# Substitutions in a nanobody against a DUF1476 domain-containing protein

The target is a DUF1476 domain-containing protein from Rhodospirillales.

Target sequence: MEDDHKKSGKKVLEERKRAFEAKYQQDEEIKFKTRNRANRLLGLWLAGKFGFGEAQTQAYAKDMIETGFADPEGAGVIAKALGDLATHGQNMSEHGLKREMERLTAIASEQIITEMLGDNA

Starting nanobody: EVQLQESGGGLVQAGGSLRLSCAASGSISDYLNVGWYRQAPGKQREVVAVISLKGRTLYVDSVKGRFTISRDNAKNTVYLQMNSLKPEDTAVYYCNVDNWEDLGLSEWGKGTLVTVSS

The predicted pose of the binder on its target:
């Protein structure tokens, strides 16, 4: 039988995290920075798959961020990524790419929130 | 690493204009997005305007048609032209550049106060 004290501690921590995420998800600054970060992460990930050197990787990731500017749903970024994957002989379904983008966006969101918490102490 | 310094804030009557400048100590052509943000007393900091490396712009609805963001990469400066100012625009205005090289923290200026009197 699990210790009620341990269950209470985990529940309190999850409630704090959920409330914290809800507060920051409404912040326009956080939304904008998260999108840019996620697009950068996608560009780096794809550049690795394409075997780009450092300079080409940075140029590619910058182009991905620019492509995603003013595109909160990310349709342009997904379309560019699919085309580039095809050009480099790598087939990936749109569904699979969207799932990877969701994963990268979650990583970006945690990074941005963590950085903002450090700044607001 | 770059340091940012805002200028151009002050007291202005409603309907007036101000031009904010953000001077960077280094090249801003390596930064992808540059923006102006504002924070009124007791409120969260909010985005006002953002300009991309290629010059595309976004504005919050409350300032569309009144504010214009621009960047001059050769002068390492970002501008915010604020026209038809309203008391609701009263805030500390901050510029921000995303630092590409570290995948890390954004660079922020120290802010400049804009007060719009009725």
């Amino acid at each position: 039988m699990e210790d009620d004290h341990k269950k209470s501690g985990k529940k309190v921590l999850e409630e704090r995290k959920r409330a914290f995420e809800a507060k920051y998800q409404q912040d326009e600054e956080i939304k904008f920075k998260t999108r840019n970060r996620a697009n950068r992460l996608l560009g780096l990930w794809l550049a690795g798959k394409f075997g780009f050197g450092e300079a080409q990787t940075q140029a590619y990731a910058k182009d991905m961020i620019e492509t995603g500017f003013a595109d909160p749903e990310g349709a342009g970024v997904i379309a560019k990524a699919l085309g580039d994957l095809a050009t480099h002989g790598q087939n990936m379904s749109e569904h699979g790419l969207k799932r990877e983008m969701e994963r990268l966006t979650a990583i970006a969101s945690e990074q941005i929130i963590t950085e903002m918490l450090g700044d607001n102490a | 690493e770059v340091q940012l310094q805002e200028s151009g804030g002050g007291l202005v009557q409603a309907g007036g204009s101000l031009r904010l400048s953000c001077a960077a100590s280094g090249s801003i052509s390596d930064y992808l997005n540059v923006g102006w943000y504002r924070q009124a007393p007791g409120k969260q900091r909010e985005v006002v305007a953002v300009i991309s490396l290629k010059g595309r712009t976004l504005y919050v609805d409350s300032v569309k048609g009144r504010f214009t963001i621009s960047r001059d990469n050769a002068k390492n400066t970002v501008y915010l032209q604020m026209n038809s100012l309203k008391p609701e625009d009263t805030a500390v205005y901050y510029c921000n550049v995303d630092n590409w090289e570290d995948l890390g923290l954004s660079e922020w200026g120290k802010g400049t106060l804009v007060t719009v009197s009725s």

All structures and binding outcomes here are predictions from a modeled interface, not measurements.

## L103->F

L103->F is predicted to be neutral, and the starting design remains the template, the best design so far. In CDR3, the leucine rests against target R40. Phenylalanine keeps that contact and adds packing and a backbone hydrogen bond with target R37, while binder S106 loses its hydrogen bond to target K33. These changes may offset each other.

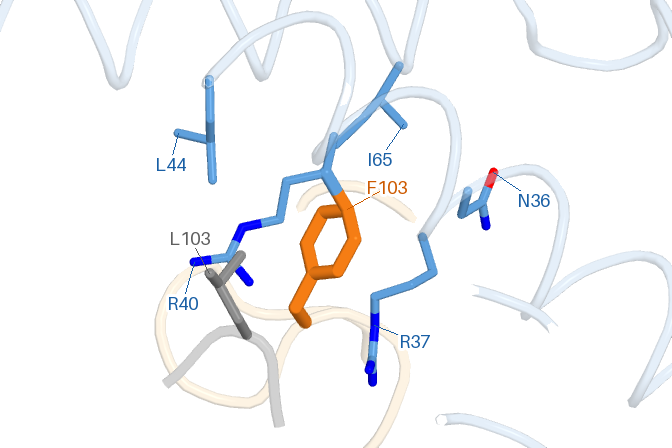
L103->F near target R37 and R40, with the old side chain in gray, the new one in orange and target residues in blue. Each close-up shows one of several predicted models, with close polar atoms joined by dashes; the text counts only contacts that most of the models share.

## L32->F/R56->Y/D98->P/L103->I

The variant L32->F/R56->Y/D98->P/L103->I is computed to be unfavorable. It removes the charges behind the salt bridges from binder R56 to target E66 and from binder D98 to target K33. The model cannot place the variant reliably, so its contacts are unknown and no single substitution can be blamed.

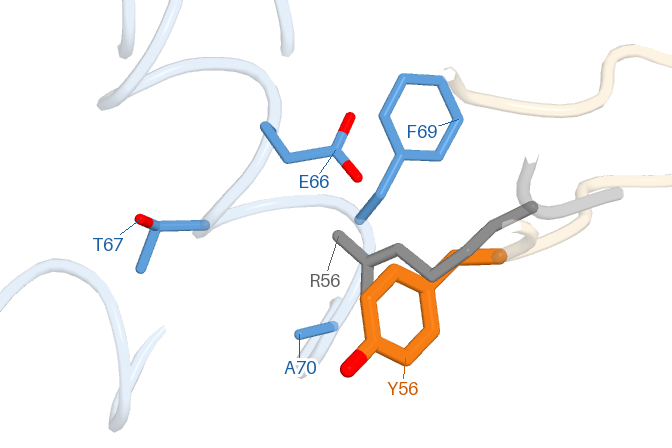
R56->Y beside target E66 and F69.

## D30->L/L32->A/S52->D/G104->E

With D30->L/L32->A/S52->D/G104->E, the nanobody is far less likely to bind, by the model. No dependable complex emerges, but the template suggests possible causes. Binder S52 hydrogen-bonds to target E66, which an aspartate could repel, and alanine would shorten the side chain at binder position 32, which leans on target K62 and I65.

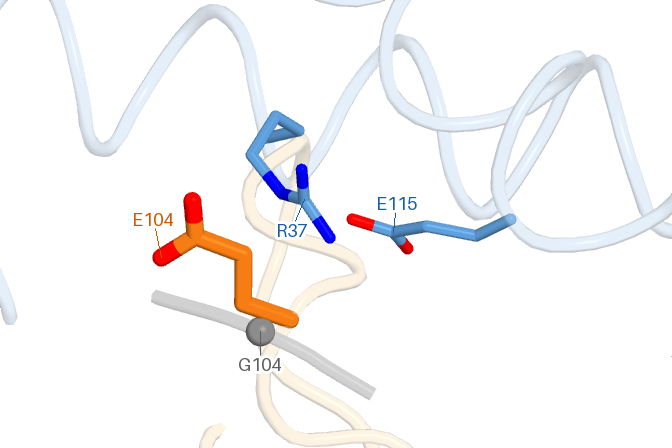
G104->E, superimposed on the template's pose, near target R37 and E115.

## G104->L

G104->L alone is predicted to be deleterious. The backbone of this CDR3 glycine hydrogen-bonds to target R37. The variant's placement is uncertain, but a side chain here may crowd the target or prevent a loop shape that glycine allows.

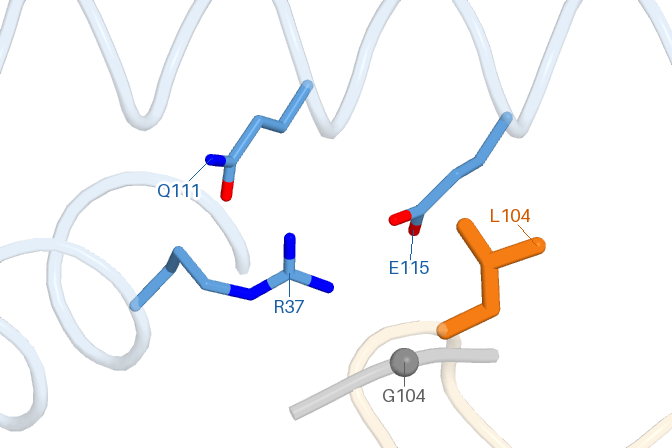
G104->L, overlaid on the template's pose, with target R37, Q111 and E115.

## W100->G

W100->G is predicted to be beneficial, and this variant becomes the template. The CDR3 tryptophan lies against target R40, Q58, A61, K62 and I65 and hydrogen-bonds to Q58, whereas glycine offers only a backbone hydrogen bond to R40.

Elsewhere, binder V47 gains contact with target E28 and E29, binder N33, N96 and S106 lose hydrogen bonds, and binder R45 approaches the like-charged target K33. These contacts do not readily explain the gain. Removing the bulky ring may let the nanobody settle differently.

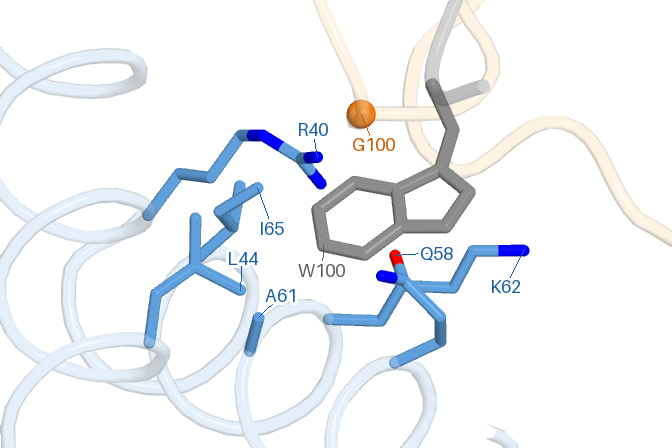
W100->G among target R40, Q58, K62 and I65.

## R56->V/T57->I

The CDR2 pair R56->V/T57->I is computed to be strongly unfavorable. Binder R56 forms a salt bridge with target E66, hydrogen-bonds to its backbone and lies against target F69, which binder T57 only grazes. Valine cannot supply those polar interactions, but without a trustworthy structure or separate substitutions, the cause remains open.

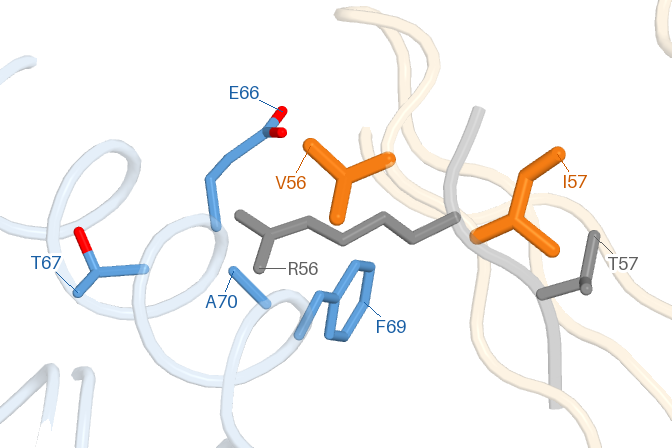
R56->V/T57->I next to target E66 and F69.

## N99->D/G100->V/D102->E/L103->F

N99->D/G100->V/D102->E/L103->F is predicted to be harmful. Binder D99 gains a salt bridge with target R40, but the other new CDR3 residues make no lasting contact. The backbone bond from binder G100 to target R40 disappears, as does the contact that binder L103 makes with target E115 in this template. The new charge pair apparently cannot compensate for a looser loop.

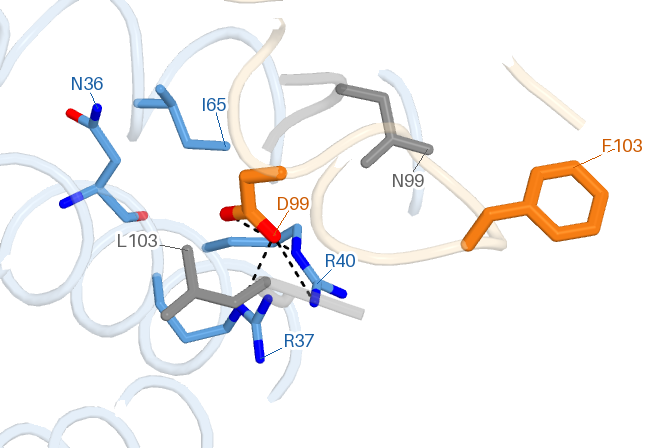
L103->F and N99->D near target R37 and R40, with the old binder superimposed on the new pose.

## L58->Y

By the model, L58->Y makes the nanobody much less likely to bind. The CDR2 leucine sits against target F69, and the variant cannot be positioned with confidence. The larger tyrosine may fit poorly among the neighbors it has in this template.

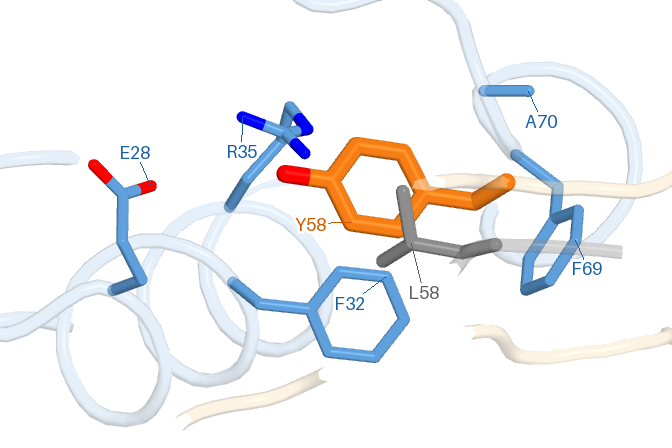
L58->Y with target F32, R35 and F69.

## T57->I/L58->Y

T57->I/L58->Y is predicted to be strongly deleterious. Both positions lie by target F69 in the template, and again no reliable complex results. Isoleucine at binder position 57 evidently does not help accommodate the tyrosine.

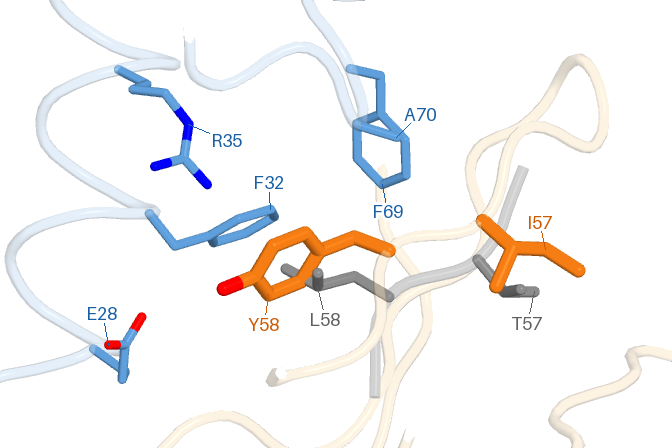
T57->I/L58->Y near target F32, F69 and A70.

## L58->P/G100->R/E101->S/L103->Q

The combination L58->P/G100->R/E101->S/L103->Q is computed to be highly unfavorable. Its binding geometry is unresolved, so explanations rest on the template. Proline could distort the binder strand that meets target F69. Arginine would also bring positive charge near target R40, to which the backbones of binder G100 and E101 hydrogen-bond.

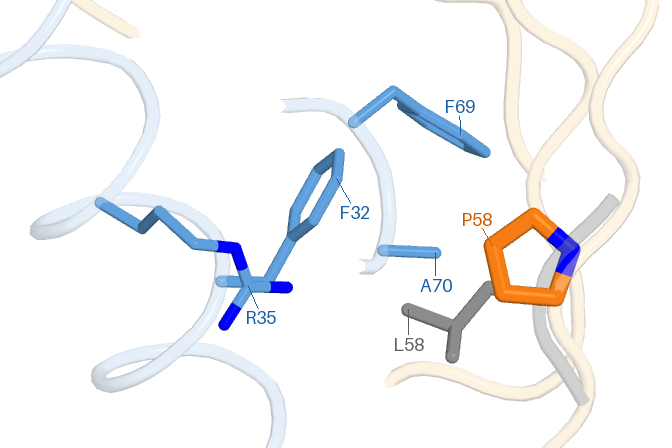
L58->P, placed on the template's pose, beside target F32 and F69.

## L32->F/R56->T/G100->P/D102->S

Together, L32->F/R56->T/G100->P/D102->S are predicted to be very harmful. Binder F32 keeps contact with target I65, and binder P100 keeps the backbone bond to target R40. Binder T56 still hydrogen-bonds to target E66 and touches F69, but lacks arginine's salt bridge. Since binder D30 and D98 gain salt bridges to target K62 and K33, respectively, the contacts do not explain so large a decline.

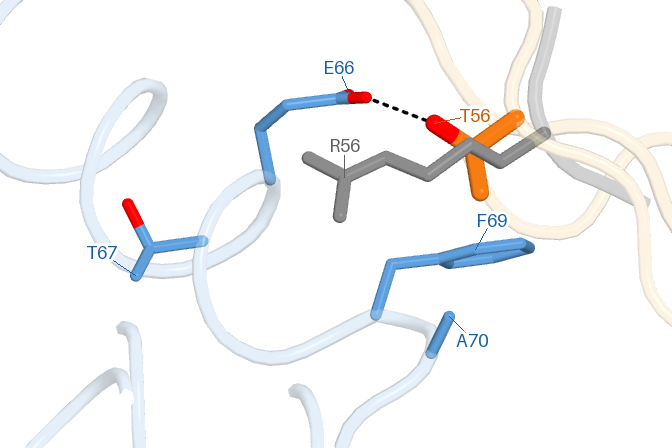
R56->T alongside target E66 and F69.

## N33->F/D102->T

N33->F/D102->T leaves the nanobody less likely to bind, by the model. In CDR1, phenylalanine retains asparagine's contacts with target F32 and F69 and adds N36 and I65, while binder T102 remains peripheral. Binder K54 gains a salt bridge to target D63, but binder G100 loses its bond to target R40 and binder V47 leaves target E29. The larger ring may gain local packing at the expense of fit elsewhere.

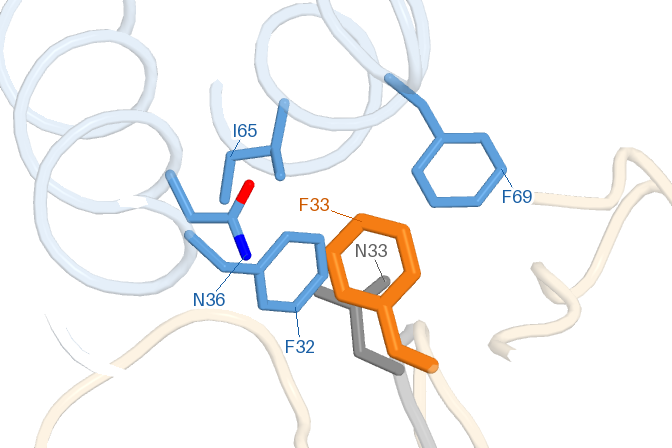
N33->F among target F32, N36, I65 and F69.

## R56->V/L58->Y

R56->V/L58->Y is computed to be favorable and joins W100->G in the template. Valine replaces arginine's polar bonds with packing against target E66 and F69, and tyrosine reaches beyond target F69 to F32 and P72. In the framework, binder Y37 meets target K33, binder Q44 meets target D27, and binder V47 moves from target E28 and E29 to F32. Binder R45 no longer lies close to target K33.

On the same template, L58->Y alone is predicted to be very harmful, so its effect depends on position 56. Plausibly, the smaller valine lets CDR2 shift until the tyrosine fits the target's aromatic patch.

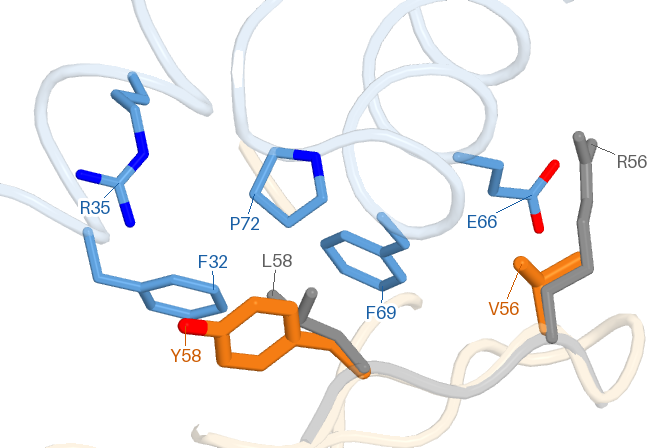
R56->V/L58->Y with target F32, E66, F69 and P72, the old binder overlaid on the new pose.

## E101->D/D102->Q

The prediction for E101->D/D102->Q is strongly deleterious. Binder E101 packs against target R40, forms a salt bridge with it and makes a backbone hydrogen bond to target R37. The shorter aspartate manages only a backbone bond to R40, suggesting that reach matters as well as charge. Glutamine removes a like charge near target E115 but finds no stable partner, and binder L103 loses its backbone bond to that glutamate.

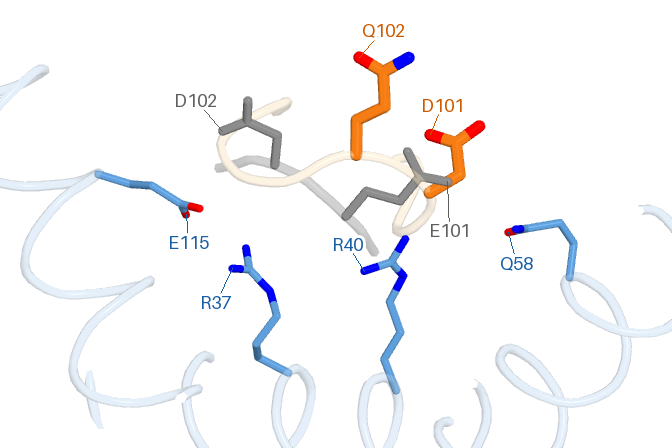
E101->D/D102->Q near target R37, R40 and E115.

## K54->R/D102->E/L103->I/G104->L

A variant carrying K54->R/D102->E/L103->I/G104->L is far less likely to bind, by the model. Binder R54 extends lysine's salt bridging from target D63 to E66 as well, but CDR3 loses much of its contact. Where binder L103 touches target K33, I112 and M116 and bonds through its backbone to E115, isoleucine reaches only K33. Binder E102 and L104 hold no steady contact, and binder Y37, V56 and W108 lose packing. The CDR3 substitutions seem the likelier cause, though none is isolated here.

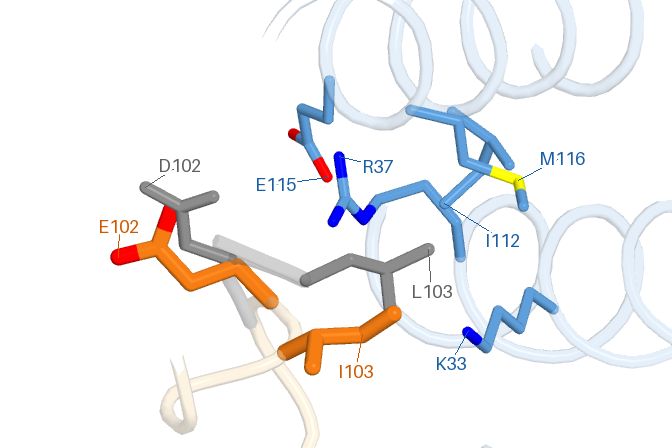
L103->I and D102->E with target K33, I112, E115 and M116.

## L32->F/L53->Q/K54->R/D102->T

L32->F/L53->Q/K54->R/D102->T is predicted to be helpful and is carried forward. Binder F32 adds target E66 to leucine's contacts with K62 and I65. Binder R54, with its broad guanidinium group, forms salt bridges to both target D63 and E66, where lysine bridges only to D63. Binder position 53 stays marginal.

Threonine at binder position 102 removes a negative charge beside target E115, against which binder L103 now packs. Binder N33 loses contact with target F69, and binder E101 loses its salt bridge to target R40. Better charge matching may outweigh these losses, but the credit belongs to the set.

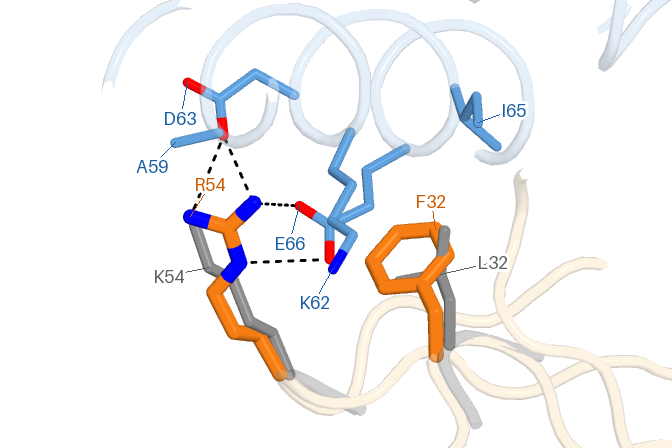
L32->F and K54->R beside target K62, D63, I65 and E66.

## What the target wants from a binder

The best design overall carries L32->F/L53->Q/K54->R/R56->V/L58->Y/W100->G/D102->T. By the model, it is far more likely to bind than the starting nanobody, and its interface is predicted with confidence.

Final nanobody: EVQLQESGGGLVQAGGSLRLSCAASGSISDYFNVGWYRQAPGKQREVVAVISQRGVTYYVDSVKGRFTISRDNAKNTVYLQMNSLKPEDTAVYYCNVDNGETLGLSEWGKGTLVTVSS

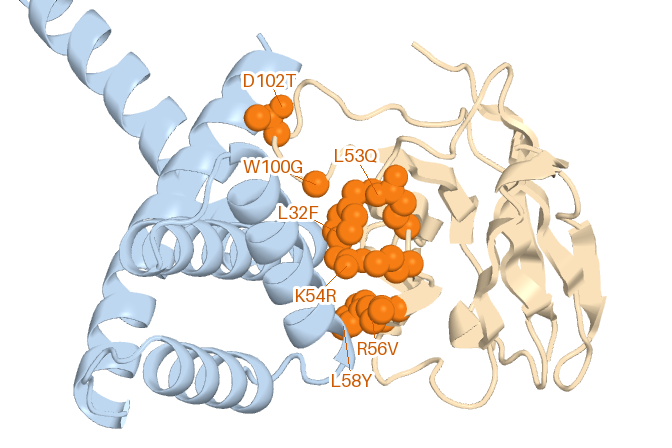
The whole final complex, with the target in pale blue, the binder in pale orange and side chains that differ from the start as orange spheres.

On this mostly helical site, the predictions favor hydrophobic and aromatic cover for target F32, F69 and P72, supplied by binder V47, V50, V56 and Y58. Tyrosine at 58 is favored only alongside valine at 56. The acidic target D63 and E66 suit a cation at binder position 54, with binder S52 hydrogen-bonding to E66. Nearby, a large hydrophobic residue at binder position 32 covers target K62 and I65.

In CDR3, the predictions favor glycine over tryptophan at 100, a glutamate at 101 that reaches target R40, and a leucine at 103 against target K33, I112, E115 and M116. Uncharged threonine at 102 appears compatible, though its own contribution is untested. The framework also contributes, with binder Y37, R45 and W108 gathered around target E29 and binder Q44 against target D27.

The predictions disfavor leucine in place of binder G104. They also disfavor the combinations that introduce proline, shorten binder E101 or put an acid at binder position 52. Added contacts alone are a poor guide, because a substitution's predicted value can depend on its neighbors.